Side-chain replacements in a minibinder against a Pvc16 N-terminal domain-containing protein

The starting design was a 67-residue minibinder of three helices, modelled with the first two lying against its target, a Pvc16 N-terminal domain-containing protein from Actinomycetes. However plausible they seem, all structures and binding effects described here were computed, not measured.

Target sequence: MASYQAIAAVAEAVKRLLEQSWVQTPDGLRPQFAVYNGAEFDSPMATGISVFVYQVTIDATQRTLPASGPGRRRPLPVDVALLLTAWAPSAASEHTLLGFAMRTLADHPVLSSGFLNAGTQGVFGADETVEVVAGQLSNDEIFQLWQALPGNLQLSVPYLAKVVRIESDVAPSGRPVLVREFDMAEGLQ

Starting design: SSRMERFLAMLIRSLKKPGLSRSQKRLYKRVYEKQYRKFLRKGPGASSRERRLIERAARLVERVMNS

Co-folded model of the target and the binder:
């Protein structure tokens, strides 16, 4: 199971996958790849792809997952909604960048633990993976999302990182309850 | 086309749909209002197509809010 740093690690891993998969093109595109927060949409990169986590939800279909092992509490299963946005001076370059991103994620739908941990080690277990699938946004959801951002609608495609299981740090219950005794005779301190 | 033109075109298509809910009508009005403020800030820099789309969207919002 993954640590509570997992959401950040997924976003960085998707960015890293795109960055490492980019092959220099004859037209000379030199895209940047970055994880954005909402404020960065006010001054976006000139050319490239931004990765933005726009929603994290508890995966209701897996709320009843068993504990990850003896002495551990149940993991927190989340889905991480990602928006990949293409930025360029021309529509043709935006379309090229988006096509590249979509092709790359279709070819590499499963992020390995090595990839997930490359930025911060030990976030995911050695055998853990995260599947990234196409997401969906209705027109009304697109309107709501871009209303909350400082920019205007920009060519984007939604994705979902499925079933990120976040491990609990809480120790197993069963320790004896310790009675705290106060000595009411002040001055023993 | 500009990013504003794309956004306005999508808004206009949405405003034309039959059977809009009250929450959809409010959402589309808010979307229009934000785009109108951005259009005003462009001033002389706004294209004639942007101006036409803003005017069309305004009429559709009025119709929708009064229906």
């Amino acid at each position: 199971m993954a640590s509570y740093q997992a959401i950040a690690a997924v976003a960085e891993a998707v960015k890293r996958l795109l960055e490492q998969s980019w092959v220099q093109t004859p037209d000379g595109l030199r895209p940047q790849f970055a994880v954005y927060n909402g404020a960065e949409f006010d001054s976006p990169m000139a050319t490239g792809i931004s990765v933005f986590v726009y929603q994290v939800t508890i995966d209701a279909t897996q709320r009843t997952l068993p504990a990850s092992g003896p002495g551990r509490r149940r993991p927190l299963p989340v889905d991480v909604a990602l928006l990949l946005t293409a930025w360029a001076p021309s529509a043709a370059s935006e379309h090229t960048l988006l096509g590249f991103a979509m092709r790359t994620l279709a070819d590499h739908p499963v992020l390995s633990s090595g990839f997930l941990n490359a930025g911060t080690q030990g976030v995911f277990g050695a055998d853990e993976t995260v599947e990234v699938v196409a997401g969906q946004l209705s027109n009304d959801e697109i309107f709501q999302l871009w209303q909350a951002l400082p920019g205007n609608l920009q060519l984007s495609v939604p994705y979902l990182a499925k079933v990120v299981r976040i491990e609990s740090d809480v120790a197993p219950s069963g320790r004896p309850v310790l009675v705290r005794e106060f000595d009411m005779a002040e001055g023993l301190q | 086309s500009s990013r504003m033109e794309r956004f306005l075109a999508m808004l206009i298509r949405s405003l034309k749909k039959p059977g809009l809910s009250r929450s959809q009508k409010r959402l589309y009005k808010r979307v229009y209002e934000k785009q109108y403020r951005k259009f005003l800030r462009k001033g002389p820099g706004a294209s004639s197509r942007e101006r036409r789309l803003i005017e069309r969207a305004a009429r559709l919002v009025e119709r929708v809010m009064n229906s």

From helix 1, the binder's Phe7, Met10, Leu11 and Ser14 gathered around target Phe143, while Arg3 formed a salt bridge with target Glu94. From helix 2, Leu27, Tyr28 and Val31 also met Phe143, and Gln24 and Tyr28 hydrogen-bonded to target Asp140. The binder's Lys34, Gln35 and Lys38 reached the target stretch from Trp146 to Asn152, where a helix gives way to a loop.

The first mutant carried F7T in helix 1, and predicted binding was improved. Phenylalanine had rested against target Phe143 and Leu153; threonine left Phe143 but stayed on Leu153 and hydrogen-bonded to its backbone. A small polar side chain may suit this target loop better than a ring. This mutant became the running best.

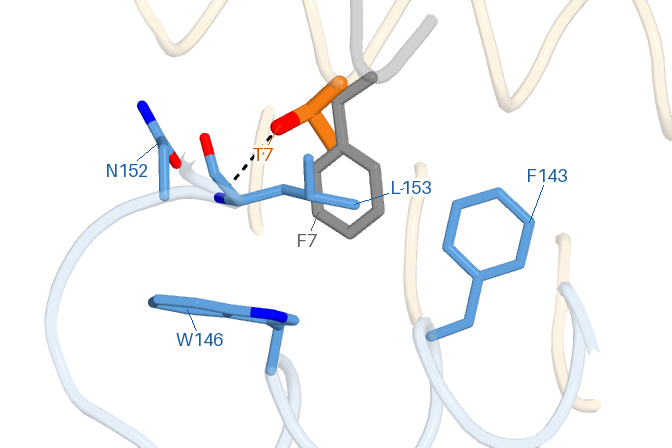
F7T beside target Phe143, Trp146, Asn152 and Leu153, with the old side chain gray, the new one orange and target residues blue. Each close-up shows one of several predicted models, with close polar atoms joined by dashes; a bond that most other predictions lack is treated as absent in the text.

M4N, also in helix 1, was strongly disfavored by the calculation. Methionine had only grazed target Asn152, whereas asparagine hydrogen-bonded to it. However, binder Arg6 lost its hold on target Leu153 and Gln154. The new bond may not have made up for that loss, or for asparagine's poorer fit in a helix.

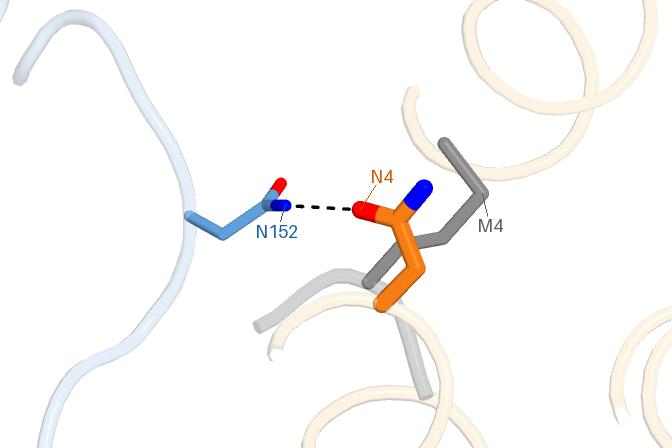
M4N beside target Asn152.

The next mutant combined K17N, in a loop, with Y28Q and R30V in helix 2, and predicted binding was sharply reduced. It could not be placed reliably on the target. Lys17 had made only glancing contact with target Asn139, and Arg30 had bonded through its backbone to target Gln147. Losing Tyr28's grip on target Asp140 and Phe143 was a plausible cause, though the replacements were not separated.

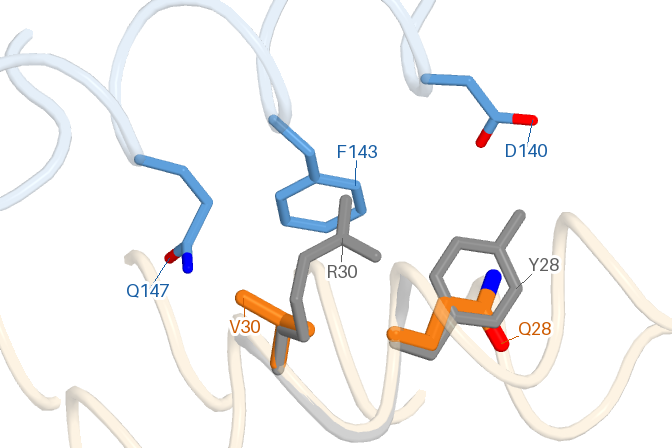
R30V and Y28Q, laid onto the earlier design's pose, with target Asp140, Phe143 and Gln147.

R3A in helix 1, with V31L and K38R in helix 2, was computed to be highly unfavorable. Arg3 had lain against target Trp87, Asn152 and Gln154, Val31 against Phe143 and Gln147, and Lys38 against Gly151 and Asn152. No trustworthy arrangement emerged, and no single replacement could be blamed.

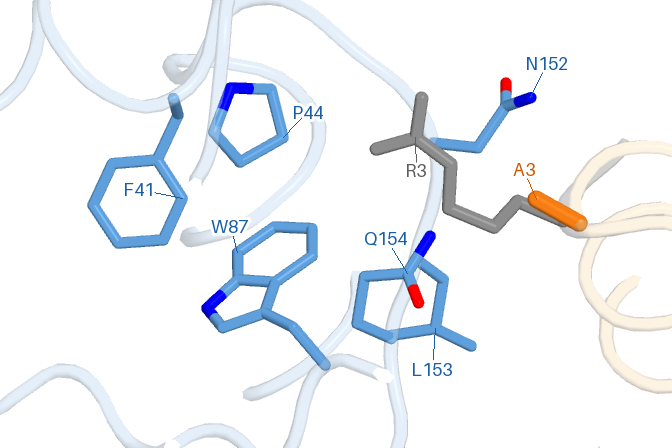
R3A with target Trp87, Asn152, Leu153 and Gln154.

R3K alone was predicted to diminish binding. Lysine gave up arginine's contact with target Trp87, gaining a salt bridge to Glu94 and a hydrogen bond to Gln154. Binder Arg6 and Thr7 lost their hydrogen bonds to the target loop, which may have outweighed those gains.

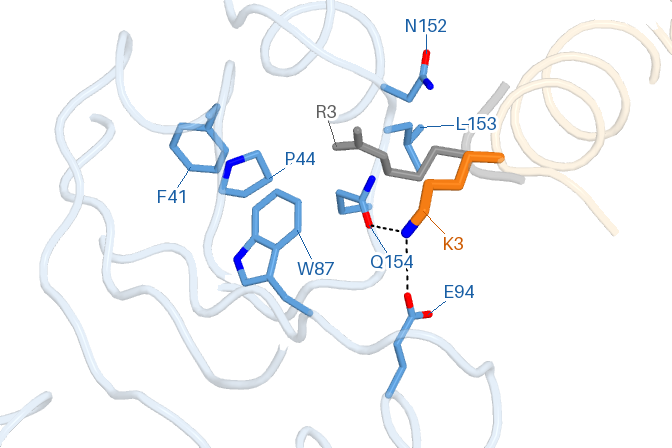
R3K with target Trp87, Glu94, Asn152 and Gln154.

With R30Y in helix 2, the design was predicted to bind far more weakly, and its position became uncertain. Arg30 had bonded to target Gln147 through its backbone, which tyrosine also has, so the contacts did not explain the result.

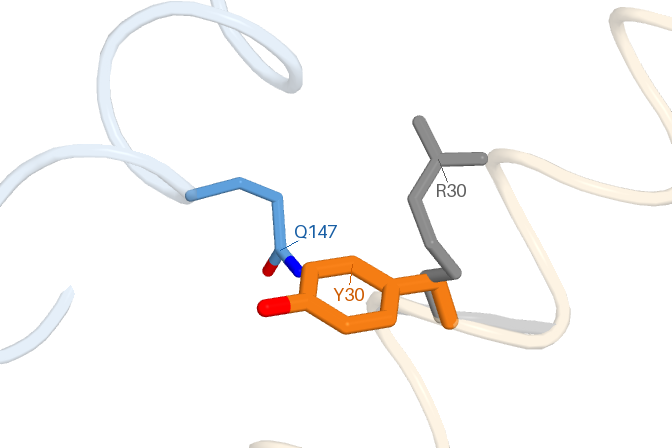
R30Y, laid onto the earlier design's pose, beside target Gln147.

M10L, S23A and N66R, one in each helix, together reduced predicted binding. Positions 23 and 66 had no lasting target contact before or after. Met10 had spanned target Asn139, Ile142, Phe143 and Leu153, while leucine reached only Asn139 and Phe143. Methionine's longer, flexible chain probably fitted better, although M10L was not tested alone.

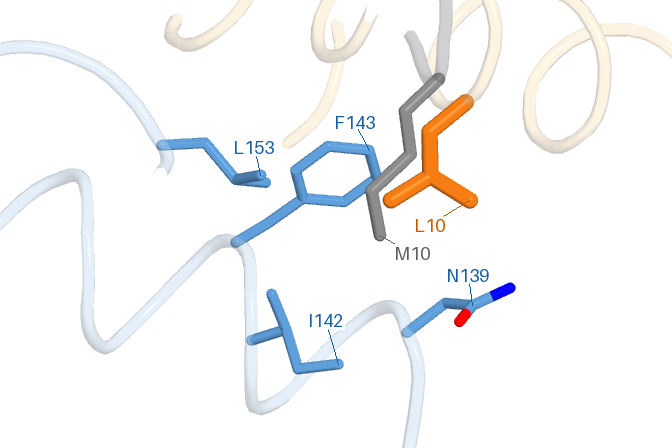
M10L among target Asn139, Ile142, Phe143 and Leu153.

Y28N in helix 2 was strongly disfavored by the calculation, which found no dependable placement. Tyrosine had offered a hydrogen bond to target Asp140 and a broad surface to Phe143. Asparagine, like the earlier glutamine, lacks the ring and presumably could not do both jobs.

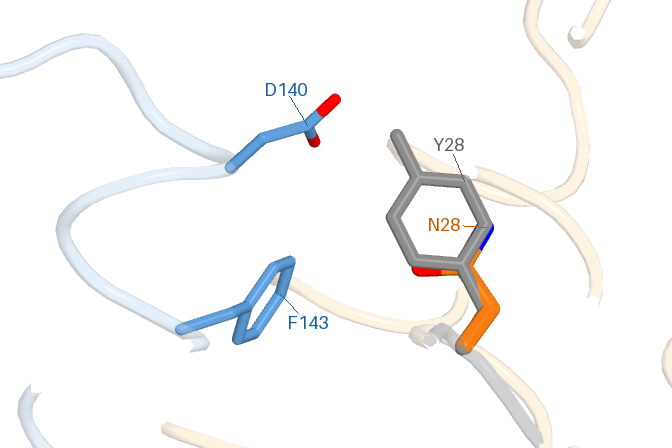
Y28N, laid onto the earlier design's pose, with target Asp140 and Phe143.

Q24K, a turn earlier in that helix, was predicted to diminish binding greatly. Glutamine had hydrogen-bonded to target Asp140. Lysine might seem a natural partner for aspartate, yet no convincing complex emerged, suggesting that bond geometry mattered more than opposite charge.

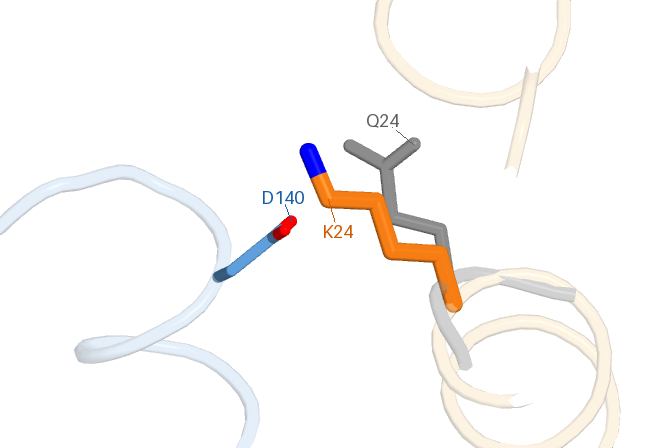
Q24K beside target Asp140.

K34G in helix 2 was computed to be very unfavorable and left the binder without a well-defined position. Lysine had hydrogen-bonded to the backbone of target Trp146, Gln147, Leu149 and Gly151. Its amino group probably suited the carbonyls exposed at that helix end; glycine removed it and may also have loosened the binder's own helix.

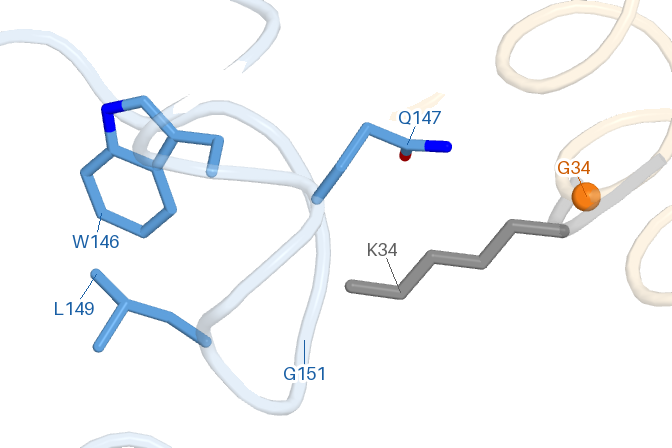
K34G with target Trp146, Gln147, Leu149 and Gly151.

A mutant with S2W and R3K in helix 1 and V64A in helix 3 was predicted to bind more tightly. Ser2 had made no stable contact, but tryptophan spread over target Pro89, Ser90, Ala91 and Glu94, hydrogen-bonding to the last. Lys3 again engaged target Glu94 and Gln154, and binder Arg6 and Thr7 again lost their hydrogen bonds. Position 64 still made no lasting contact. Since R3K alone had been disfavored, tryptophan was the likeliest contributor, though it was not isolated. All three joined F7T in the running best.

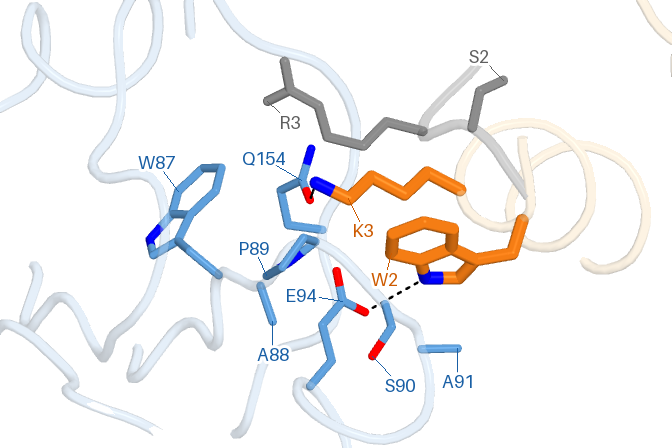
R3K and S2W with target Pro89, Ser90, Ala91, Glu94 and Gln154.

T7F restored the original helix 1 residue, and predicted binding was greatly reduced. Threonine by now only brushed target Leu153, whereas phenylalanine pressed against Phe143, Asn152 and Leu153. Binder Met10, however, lost its contact with Leu153. The ring may have crowded the interface, consistent with the first mutant.

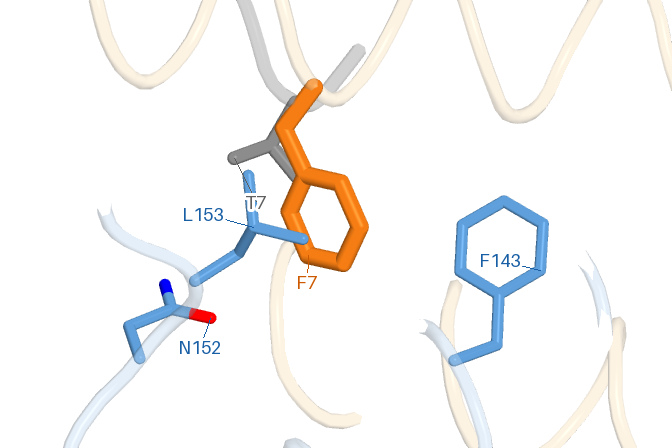
T7F with target Phe143, Asn152 and Leu153.

W2Y and K3E in helix 1, with Q24D in helix 2, were heavily disfavored by the calculation, which gave no reliable complex. Acids replaced the partners of target Glu94 and Asp140, so repulsion was a likely cause, but the smaller ring at position 2 may also have contributed.

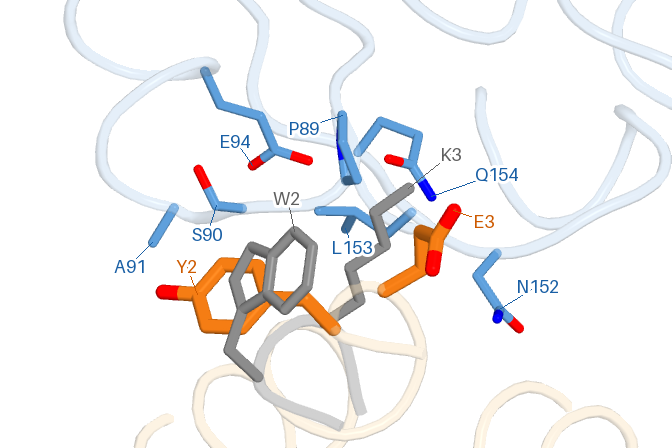
W2Y and K3E with target Pro89, Ser90, Ala91, Glu94 and Gln154.

K38F in helix 2 was predicted to boost binding. Lysine by now merely leaned on target Asn152. Phenylalanine covered both Gly151 and Asn152, probably because a flat ring can lie close to the backbone at a glycine. This replacement was carried forward.

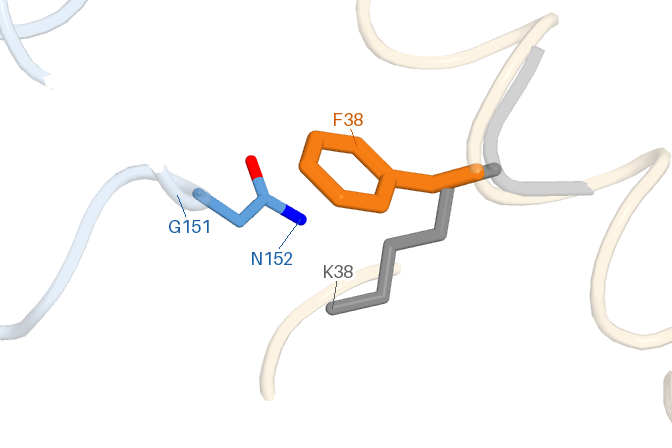
K38F beside target Gly151 and Asn152.

L11V in helix 1 was computed to be unfavorable. Leucine had scarcely met target Phe143 and valine settled against it, so the contacts offered no clear explanation. Valine's weaker preference for helices may have mattered.

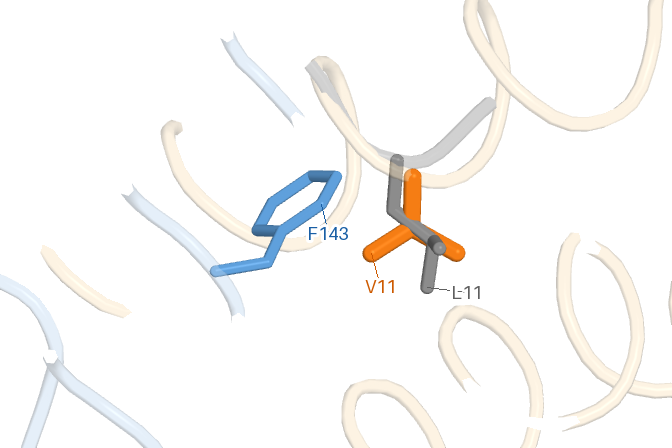
L11V beside target Phe143.

The best design overall carried S2W, R3K, F7T, K38F and V64A. Its interface was modelled with confidence, and it was predicted to bind far more tightly than the start.

Final design: SWKMERTLAMLIRSLKKPGLSRSQKRLYKRVYEKQYRFFLRKGPGASSRERRLIERAARLVERAMNS

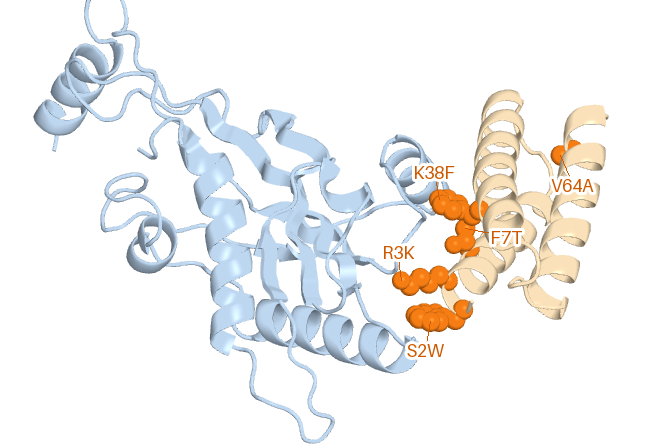
The final complex, with the target pale blue, the binder pale orange and side chains that differ from the start as orange spheres.

On binder helix 1, the predictions favored Trp2 and Lys3 together near target Glu94, a small threonine at position 7 beside target Leu153, and probably a flexible methionine at 10 against target Phe143. On helix 2, they favored Gln24 and Tyr28 bonding to target Asp140, Lys34 reaching the target's backbone, and an aromatic ring at 38 over target Gly151, with hydrophobic Leu27 and Val31 retained against target Phe143. They argued against phenylalanine at 7, charge at 24, shorter side chains at 28 or 34, acids facing the target's acids, and the replacements tried at 4, 11 and 30, however minor those contacts looked.